A tyrosine on a short strand, with two isoleucines and an arginine nearby, marked one end of the binding site on this target, an EPS-associated transcriptional regulator of the MarR family from Thermodesulfobacteriota. The binder was a helical miniprotein of 94 residues. All structures and outcomes described here were predicted by computer, and none was measured.

Target: MNNTYEKEIRYRLLKLLSHDPHLTQREMSQKMGISLGKINYCLSQLAEKGMVKIGRFKGSKNKIGYIYNLTPGGLEEKARLTLSFLRHKKQEYEEIKKQIEELTKEAEQGGLSIF

Starting binder: SDAEELYNSLSPEQKEQLMELFLQMQEQRERRGREEMESGEAGYLFDEEEEEEEARNIAQLREIQGDDLTDEELQAIYDMLFVEYVEMLAERRQ

Folding the sequences together gives this model.
């Protein structure tokens, strides 16, 4: 569903900014492997929702640079998405675990050896 | 850095023209990004239509700023305009 894809992009961007708040939009695009336009759109949405706040600083070679800081709301959203994806991944793990157990039993019944 | 100094040296009229152009481009990007996310399309790095749109946006910025800017300088101008846009959006939240 579109909501799952959009939530994944939001999560990845919030996570990236929590570690690297000084990234340019081009650097975010390159690190995430998504278009600059989508980074632009997602950042504007996060800022409109009050999850990201932009600060300014003076760099050594650049007179003005930008910092994309997560607000308390942004940190809360990151945490909620982390838990949501963790639960989803645990469900996937249990399904895969069951499939492996079934294949193992089938191989043992057939006298197969897997090494 | 030179691109930021160049932008700051522009007349108020030139800055207004640049901001109007940026806002038109930003509206198009938001519409396209929203439609792509609603369709469930995977997040590709680029496609041909997006690359063509990016090239047009850069060309329009160059018409206002002059022909001698590097891609890095144009990107810095774009980032600056985006920050002003985002601050405007944040001001609308009450």
């Amino acid at each position: 569903m579109n909501n799952t894809y959009e939530k994944e992009i939001r999560y990845r961007l919030l996570k990236l900014l929590s570690h690297d708040p000084h990234l340019t939009q081009r650097e975010m695009s390159q690190k995430m492997g998504i278009s600059l336009g989508k980074i632009n759109y997602c950042l504007s949405q996060l800022a409109e929702k009050g999850m990201v706040k932009i600060g300014r600083f003076k760099g050594s070679k650049n007179k003005i640079g930008y910092i994309y800081n997560l607000t308390p709301g942004g940190l809360e959203e990151k945490a909620r998405l982390t838990l949501s994806f963790l639960r989803h991944k645990k469900q996937e793990y249990e399904e895969i675990k069951k499939q492996i157990e079934e294949l193992t039993k089938e191989a043992e019944q057939g006298g197969l050896s897997i090494f | 850095s030179d691109a930021e100094e160049l932008y700051n040296s522009l007349s108020p009229e030139q800055k207004e023209q640049l901001m109007e152009l940026f806002l038109q481009m930003q509206e198009q990007r938001e519409r396209r990004g929203r439609e792509e996310m609603e369709s469930g399309e995977a997040g590709y790095l680029f496609d041909e239509e997006e690359e063509e749109e990016e090239a047009r946006n850069i060309a329009q910025l160059r018409e206002i700023q002059g022909d001698d800017l590097t891609d890095e300088e144009l990107q810095a101008i774009y980032d600056m305009l985006f920050v002003e846009y985002v601050e405007m959006l944040a001001e609308r939240r009450q």

The binder's second helix lay against the target's Lys38, Asn40 and Tyr41, its third reached Ser35 and Gly37, and its fourth ran past Ala47, Ile54, Arg56 and Tyr66. Each round applied swaps to the baseline, the best binder so far.

In simulations, the E50D+E87M variant was predicted to bind about as favorably as the baseline. The shorter Asp50 traded hydrogen bonds to the target's Ser35 and Gly37 backbone for one to the Leu36 backbone. Met87 gave up a salt bridge to the target's Arg56 and only grazed Ile54. Neither swap was kept.

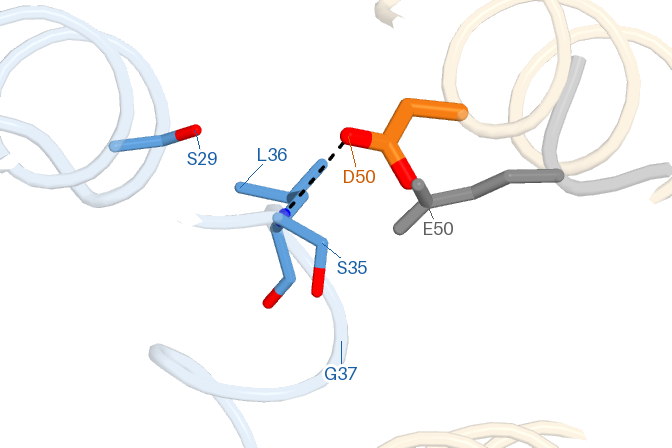
E50D near target Ser35, Leu36 and Gly37, with the old binder laid onto the new pose, the old side chain gray, the new one orange and target residues blue. Each close-up shows one of several predicted models, with close polar atoms joined by dashes; the text follows the consensus of the predictions, so the two can differ.

For V83P, the computed result was a loss in binding. Val83 had rested against the target's Ile54 and Tyr66, but the variant could not be placed reliably. Proline lacks a backbone hydrogen-bond donor and may have disturbed the fourth helix in this sequence. Valine stayed.

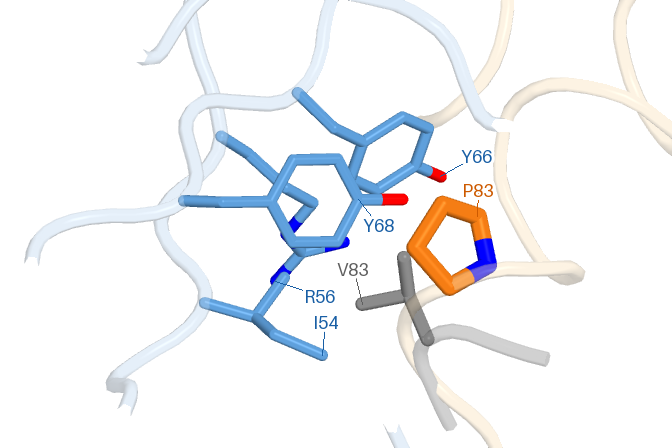
V83P beside target Ile54, Arg56, Tyr66 and Tyr68.

After V86L, predicted affinity was much higher. Leu86 kept valine's contacts with the target's Ala47 and Ile54 and also reached Ser44, while the binder's Leu89 settled against Glu48. The longer nonpolar side chain probably filled the space between the target's helix and strand more completely. This became the baseline.

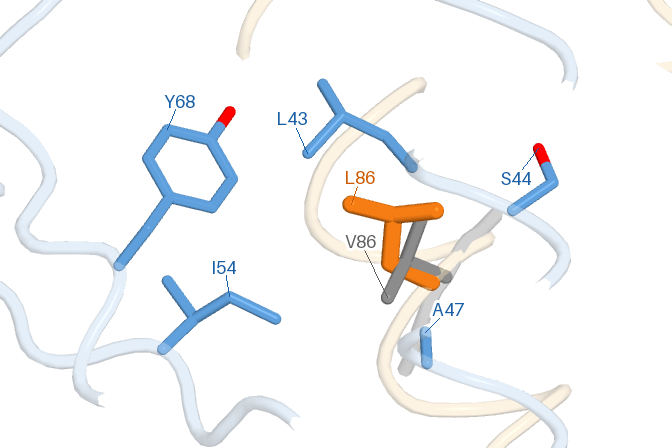
V86L among target Leu43, Ser44, Ala47 and Ile54.

With M80E+L86V, binding was likely to be poorer, and the pair was dropped. Met80 had only brushed the target's Tyr66, whereas Glu80 hydrogen-bonded to it and formed a salt bridge with Arg56. Val86, however, no longer reached Ser44. Given the previous round, the return to valine was the likelier cause.

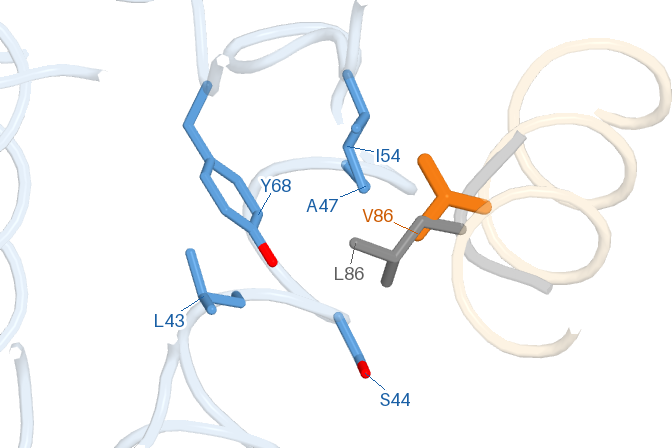
L86V among target Leu43, Ser44, Ala47 and Ile54.

The predicted effect of E30Q+Q65F on affinity was beneficial. Gln30 preserved glutamate's hydrogen bond to the target's Ser44 without the charge, and position 65 made no lasting contact before or after. Elsewhere, the binder's Glu54 gained a salt bridge to the target's Arg26. Both swaps were kept, though their shares could not be separated.

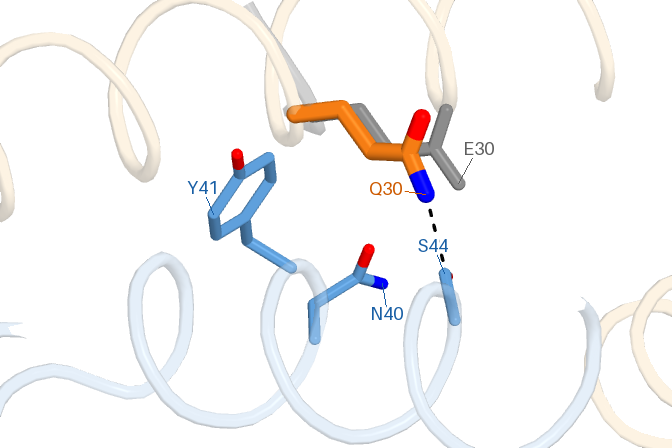
E30Q beside target Asn40, Tyr41 and Ser44.

One would have expected the E50D+L86G variant to bind far more weakly than the baseline. Glu50 had lain against the target's Ser35 and Leu36, and Leu86 against Ser44, Ala47 and Ile54; the variant had no trustworthy placement and was discarded. Since Asp50 had been tolerated earlier, suspicion fell on glycine, which removes the side chain and loosens helices.

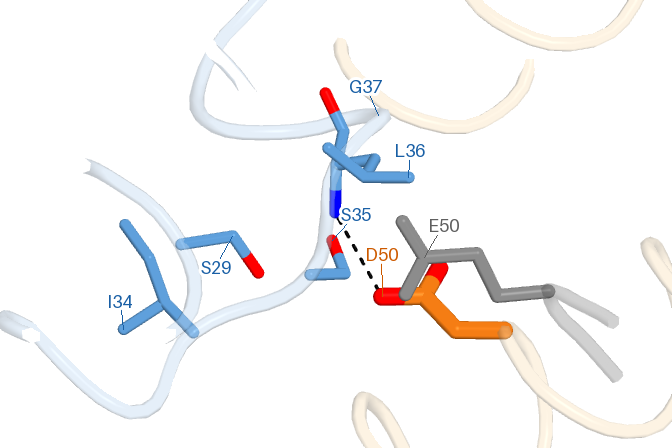
E50D near target Ser35, Leu36 and Gly37.

In simulations, E36Q+V83Q was predicted to bind less favorably, so the baseline stood. Gln36 reproduced glutamate's contacts with the target's Ser35 and Lys38, though without a charge to complement the lysine. Gln83 still touched Tyr66 and added a hydrogen bond to Tyr68, but lost Ile54. A polar amide may have suited this largely nonpolar patch poorly.

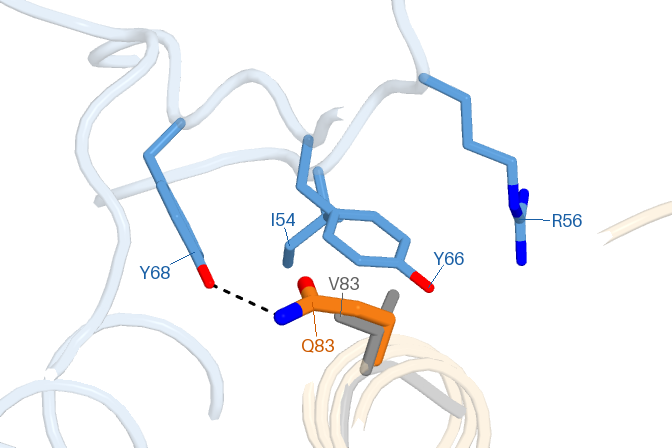
V83Q beside target Ile54, Tyr66 and Tyr68.

For Q75L+V83P+E87L, the computed result was a gain. Leu75 largely withdrew from the target's Arg26, and Pro83 retained Tyr66 but not Ile54. Leu87 replaced a salt bridge to Arg56 with close contact across Ile54, Arg56 and Tyr66, while the binder's Glu84 took up that bridge and hydrogen-bonded to Tyr66. Proline had fared worse alone, so its effect apparently depended on the surrounding sequence. All three swaps entered the baseline.

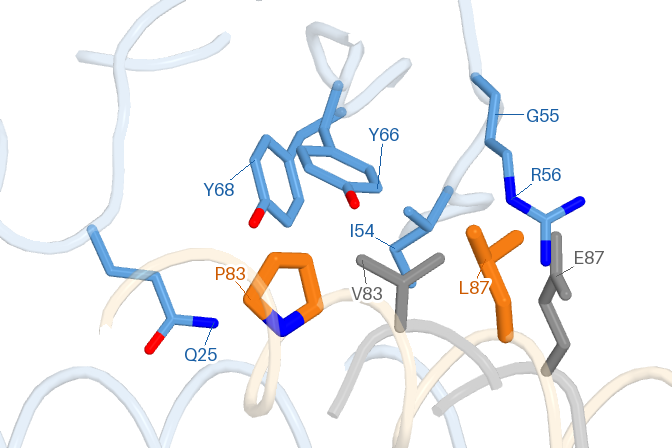
V83P and E87L beside target Ile54, Arg56 and Tyr66.

After E73S+L81F, predicted affinity was higher, and both swaps were carried forward. Neither position on the fourth helix held a persistent target contact, before or after. The binder's Asp2 gained a hydrogen bond to the target's Asn62, but the contacts offered no direct explanation.

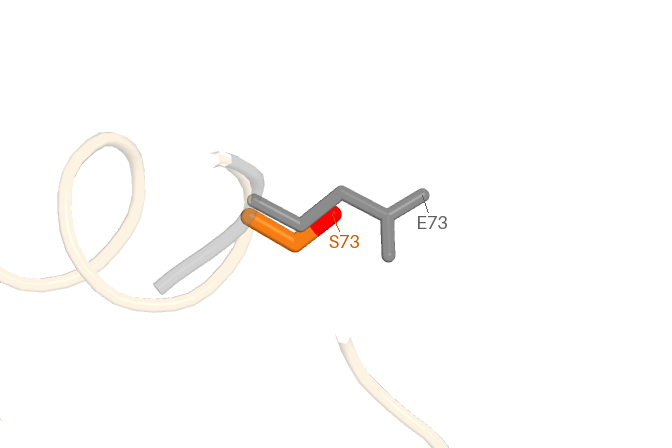
E73S, with no target residue close enough to be drawn.

With S1N, binding was likely to be comparable. At the binder's tip, Asn1 kept serine's contact with the target's Ile64 and added Asn62, but neighboring Asp2 lost its hydrogen bond to Asn62. These changes may have canceled out, and serine remained.

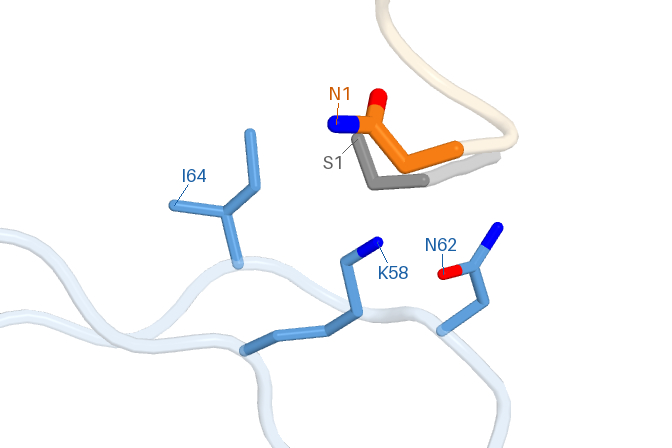
S1N beside target Asn62 and Ile64.

The predicted effect of G33I+E54W was strongly detrimental. Ile33 pressed against the target's Gly37, Lys38 and Tyr41, which glycine had only skimmed. Trp54 lost the salt bridge to Arg26 and scarcely met that residue. Crowding where the helices approached, the missing charge pair or both could have been responsible, and neither swap survived.

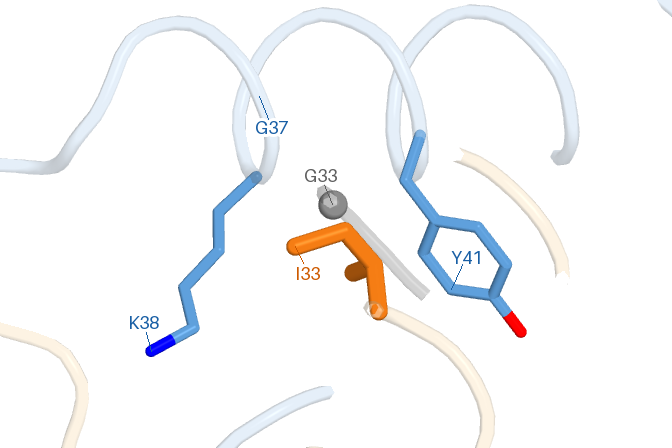
G33I facing target Gly37, Lys38 and Tyr41.

One would have expected E50Q+D79Y to bind much more weakly, and it was set aside. Glu50 had hydrogen-bonded to the backbone of the target's Leu36 and Gly37 at the start of a helix, where negative charge is often favorable. Asp79 had formed a salt bridge with Arg26. With both acids gone, the binder's placement was uncertain, and neither swap could be singled out.

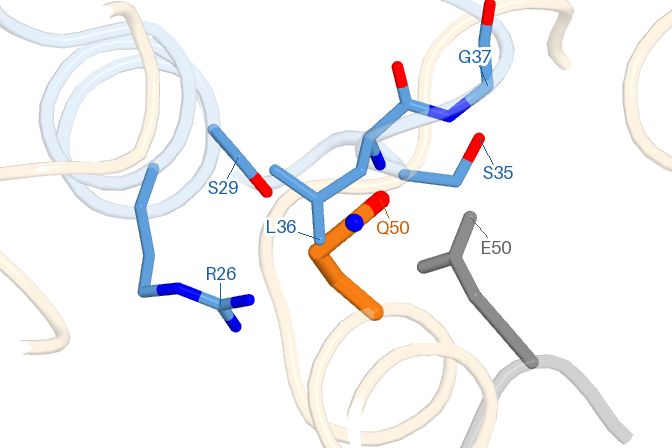
E50Q near target Arg26, Ser35, Leu36 and Gly37, with the variant laid onto the earlier design's pose.

In simulations, E38S+L75F was predicted to bind less favorably and was not retained. Ser38 lacked the hydrogen bond that the Glu38 backbone had made to the target's Asn2, and Phe75 lost leucine's faint contact with Arg26. The binder's Gln26 also released the target's Asn40. Several small losses may have added up.

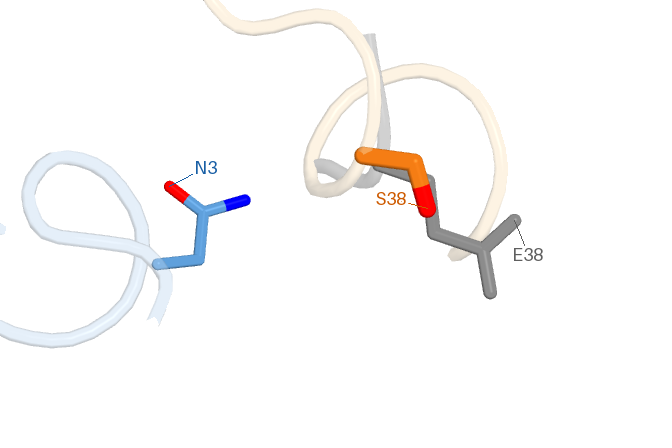
E38S near target Asn3.

For Q26R+E84S, the computed result was a large loss. The binder's Arg26 found no stable partner where glutamine had hydrogen-bonded to the target's Asn40. Ser84, short and uncharged, gave up the salt bridge to Arg56 and the hydrogen bond to Tyr66, and the binder's Leu87 slipped off that tyrosine. Two separate polar attachments had gone at once, and the baseline held.

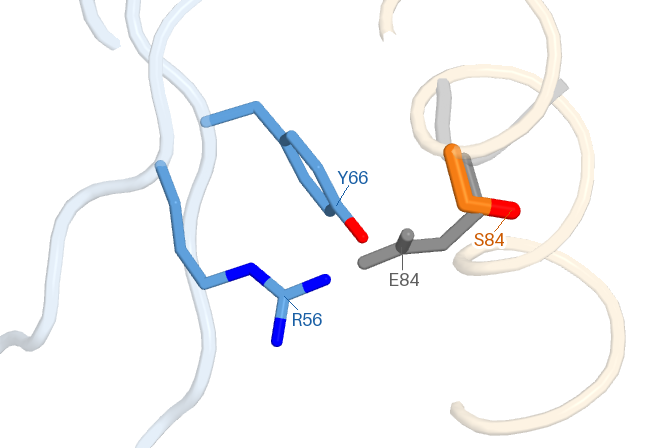
E84S beside target Arg56 and Tyr66.

After G40A+E91D, predicted affinity was about the same, and the swaps were left out. Ala40, in a binder loop, lost glycine's slight contact with the target's Asn2 and Tyr5. The shorter Asp91 no longer bridged to Arg56, suggesting that this charge pair mattered little, perhaps because Glu84 already served that arginine.

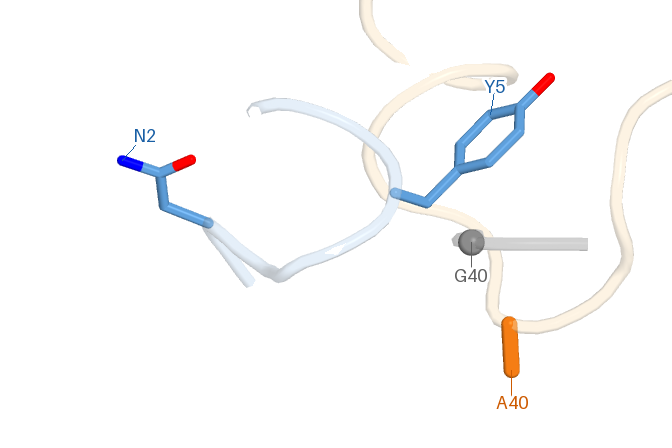
G40A near target Asn2 and Tyr5.

With E54Q, binding was likely to be poorer, so glutamate stayed. Gln54 still hydrogen-bonded to the target's Arg26 but could not form a salt bridge, and the binder's Arg29 lost contact with Leu36 and Gly37. This single swap, nearly neutral in size, suggested that the charge itself mattered, consistent with the earlier variant carrying Trp54.

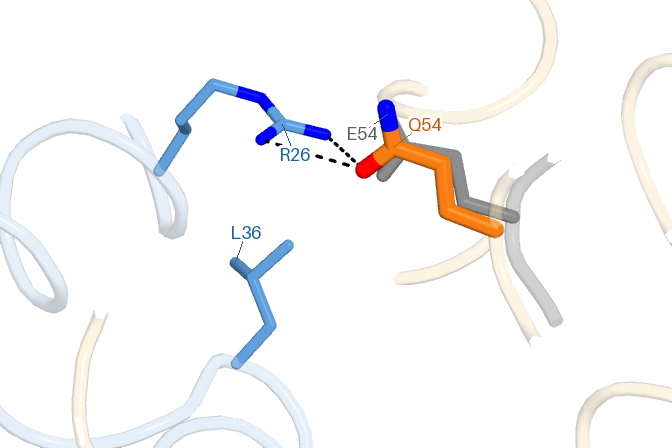
E54Q beside target Arg26 and Leu36.

The best design overall carried E30Q+Q65F+E73S+Q75L+L81F+V83P+V86L+E87L. It was predicted to bind far better than the starting binder, with a confidently modelled interface.

Final binder: SDAEELYNSLSPEQKEQLMELFLQMQEQRQRRGREEMESGEAGYLFDEEEEEEEARNIAQLREIFGDDLTDESLLAIYDMFFPEYLLMLAERRQ

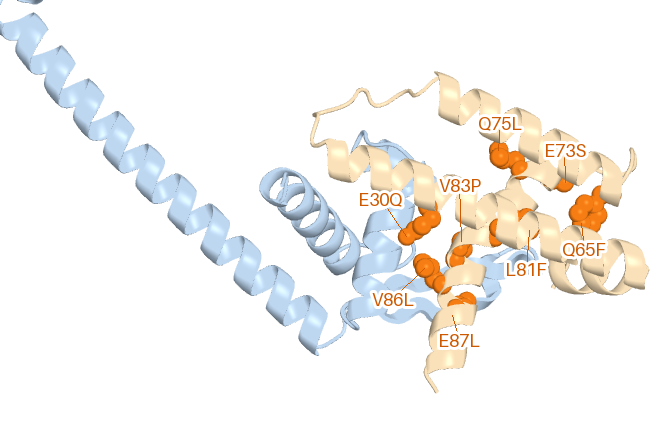
The whole final complex, with the target pale blue, the binder pale orange and side chains that differ from the start as orange spheres.

The predictions favored nonpolar side chains on the fourth helix, facing the target's Ser44, Ile54 and Tyr66. Leucine at binder position 86 had the clearest support. Leu87 and Pro83 covered the adjoining surface, though they helped only as part of a combination. Acids were favored opposite the target's arginines: Glu54 at Arg26 and, on less direct evidence, Asp79 at Arg26 and Glu84 at Arg56. An acid at position 50 appeared to suit the backbone around the target's Leu36. On the second helix, Gln26 and Gln30 supplied hydrogen bonds to Asn40 and Ser44, while Met37, never varied, lay against Tyr5, Ile9 and Tyr41.

The predictions argued against shrinking Leu86, neutralizing Glu54 or introducing Pro83 alone. Bulk at position 33, glutamine at 83 and arginine at 26 also called for caution, although each had been tried only alongside another swap.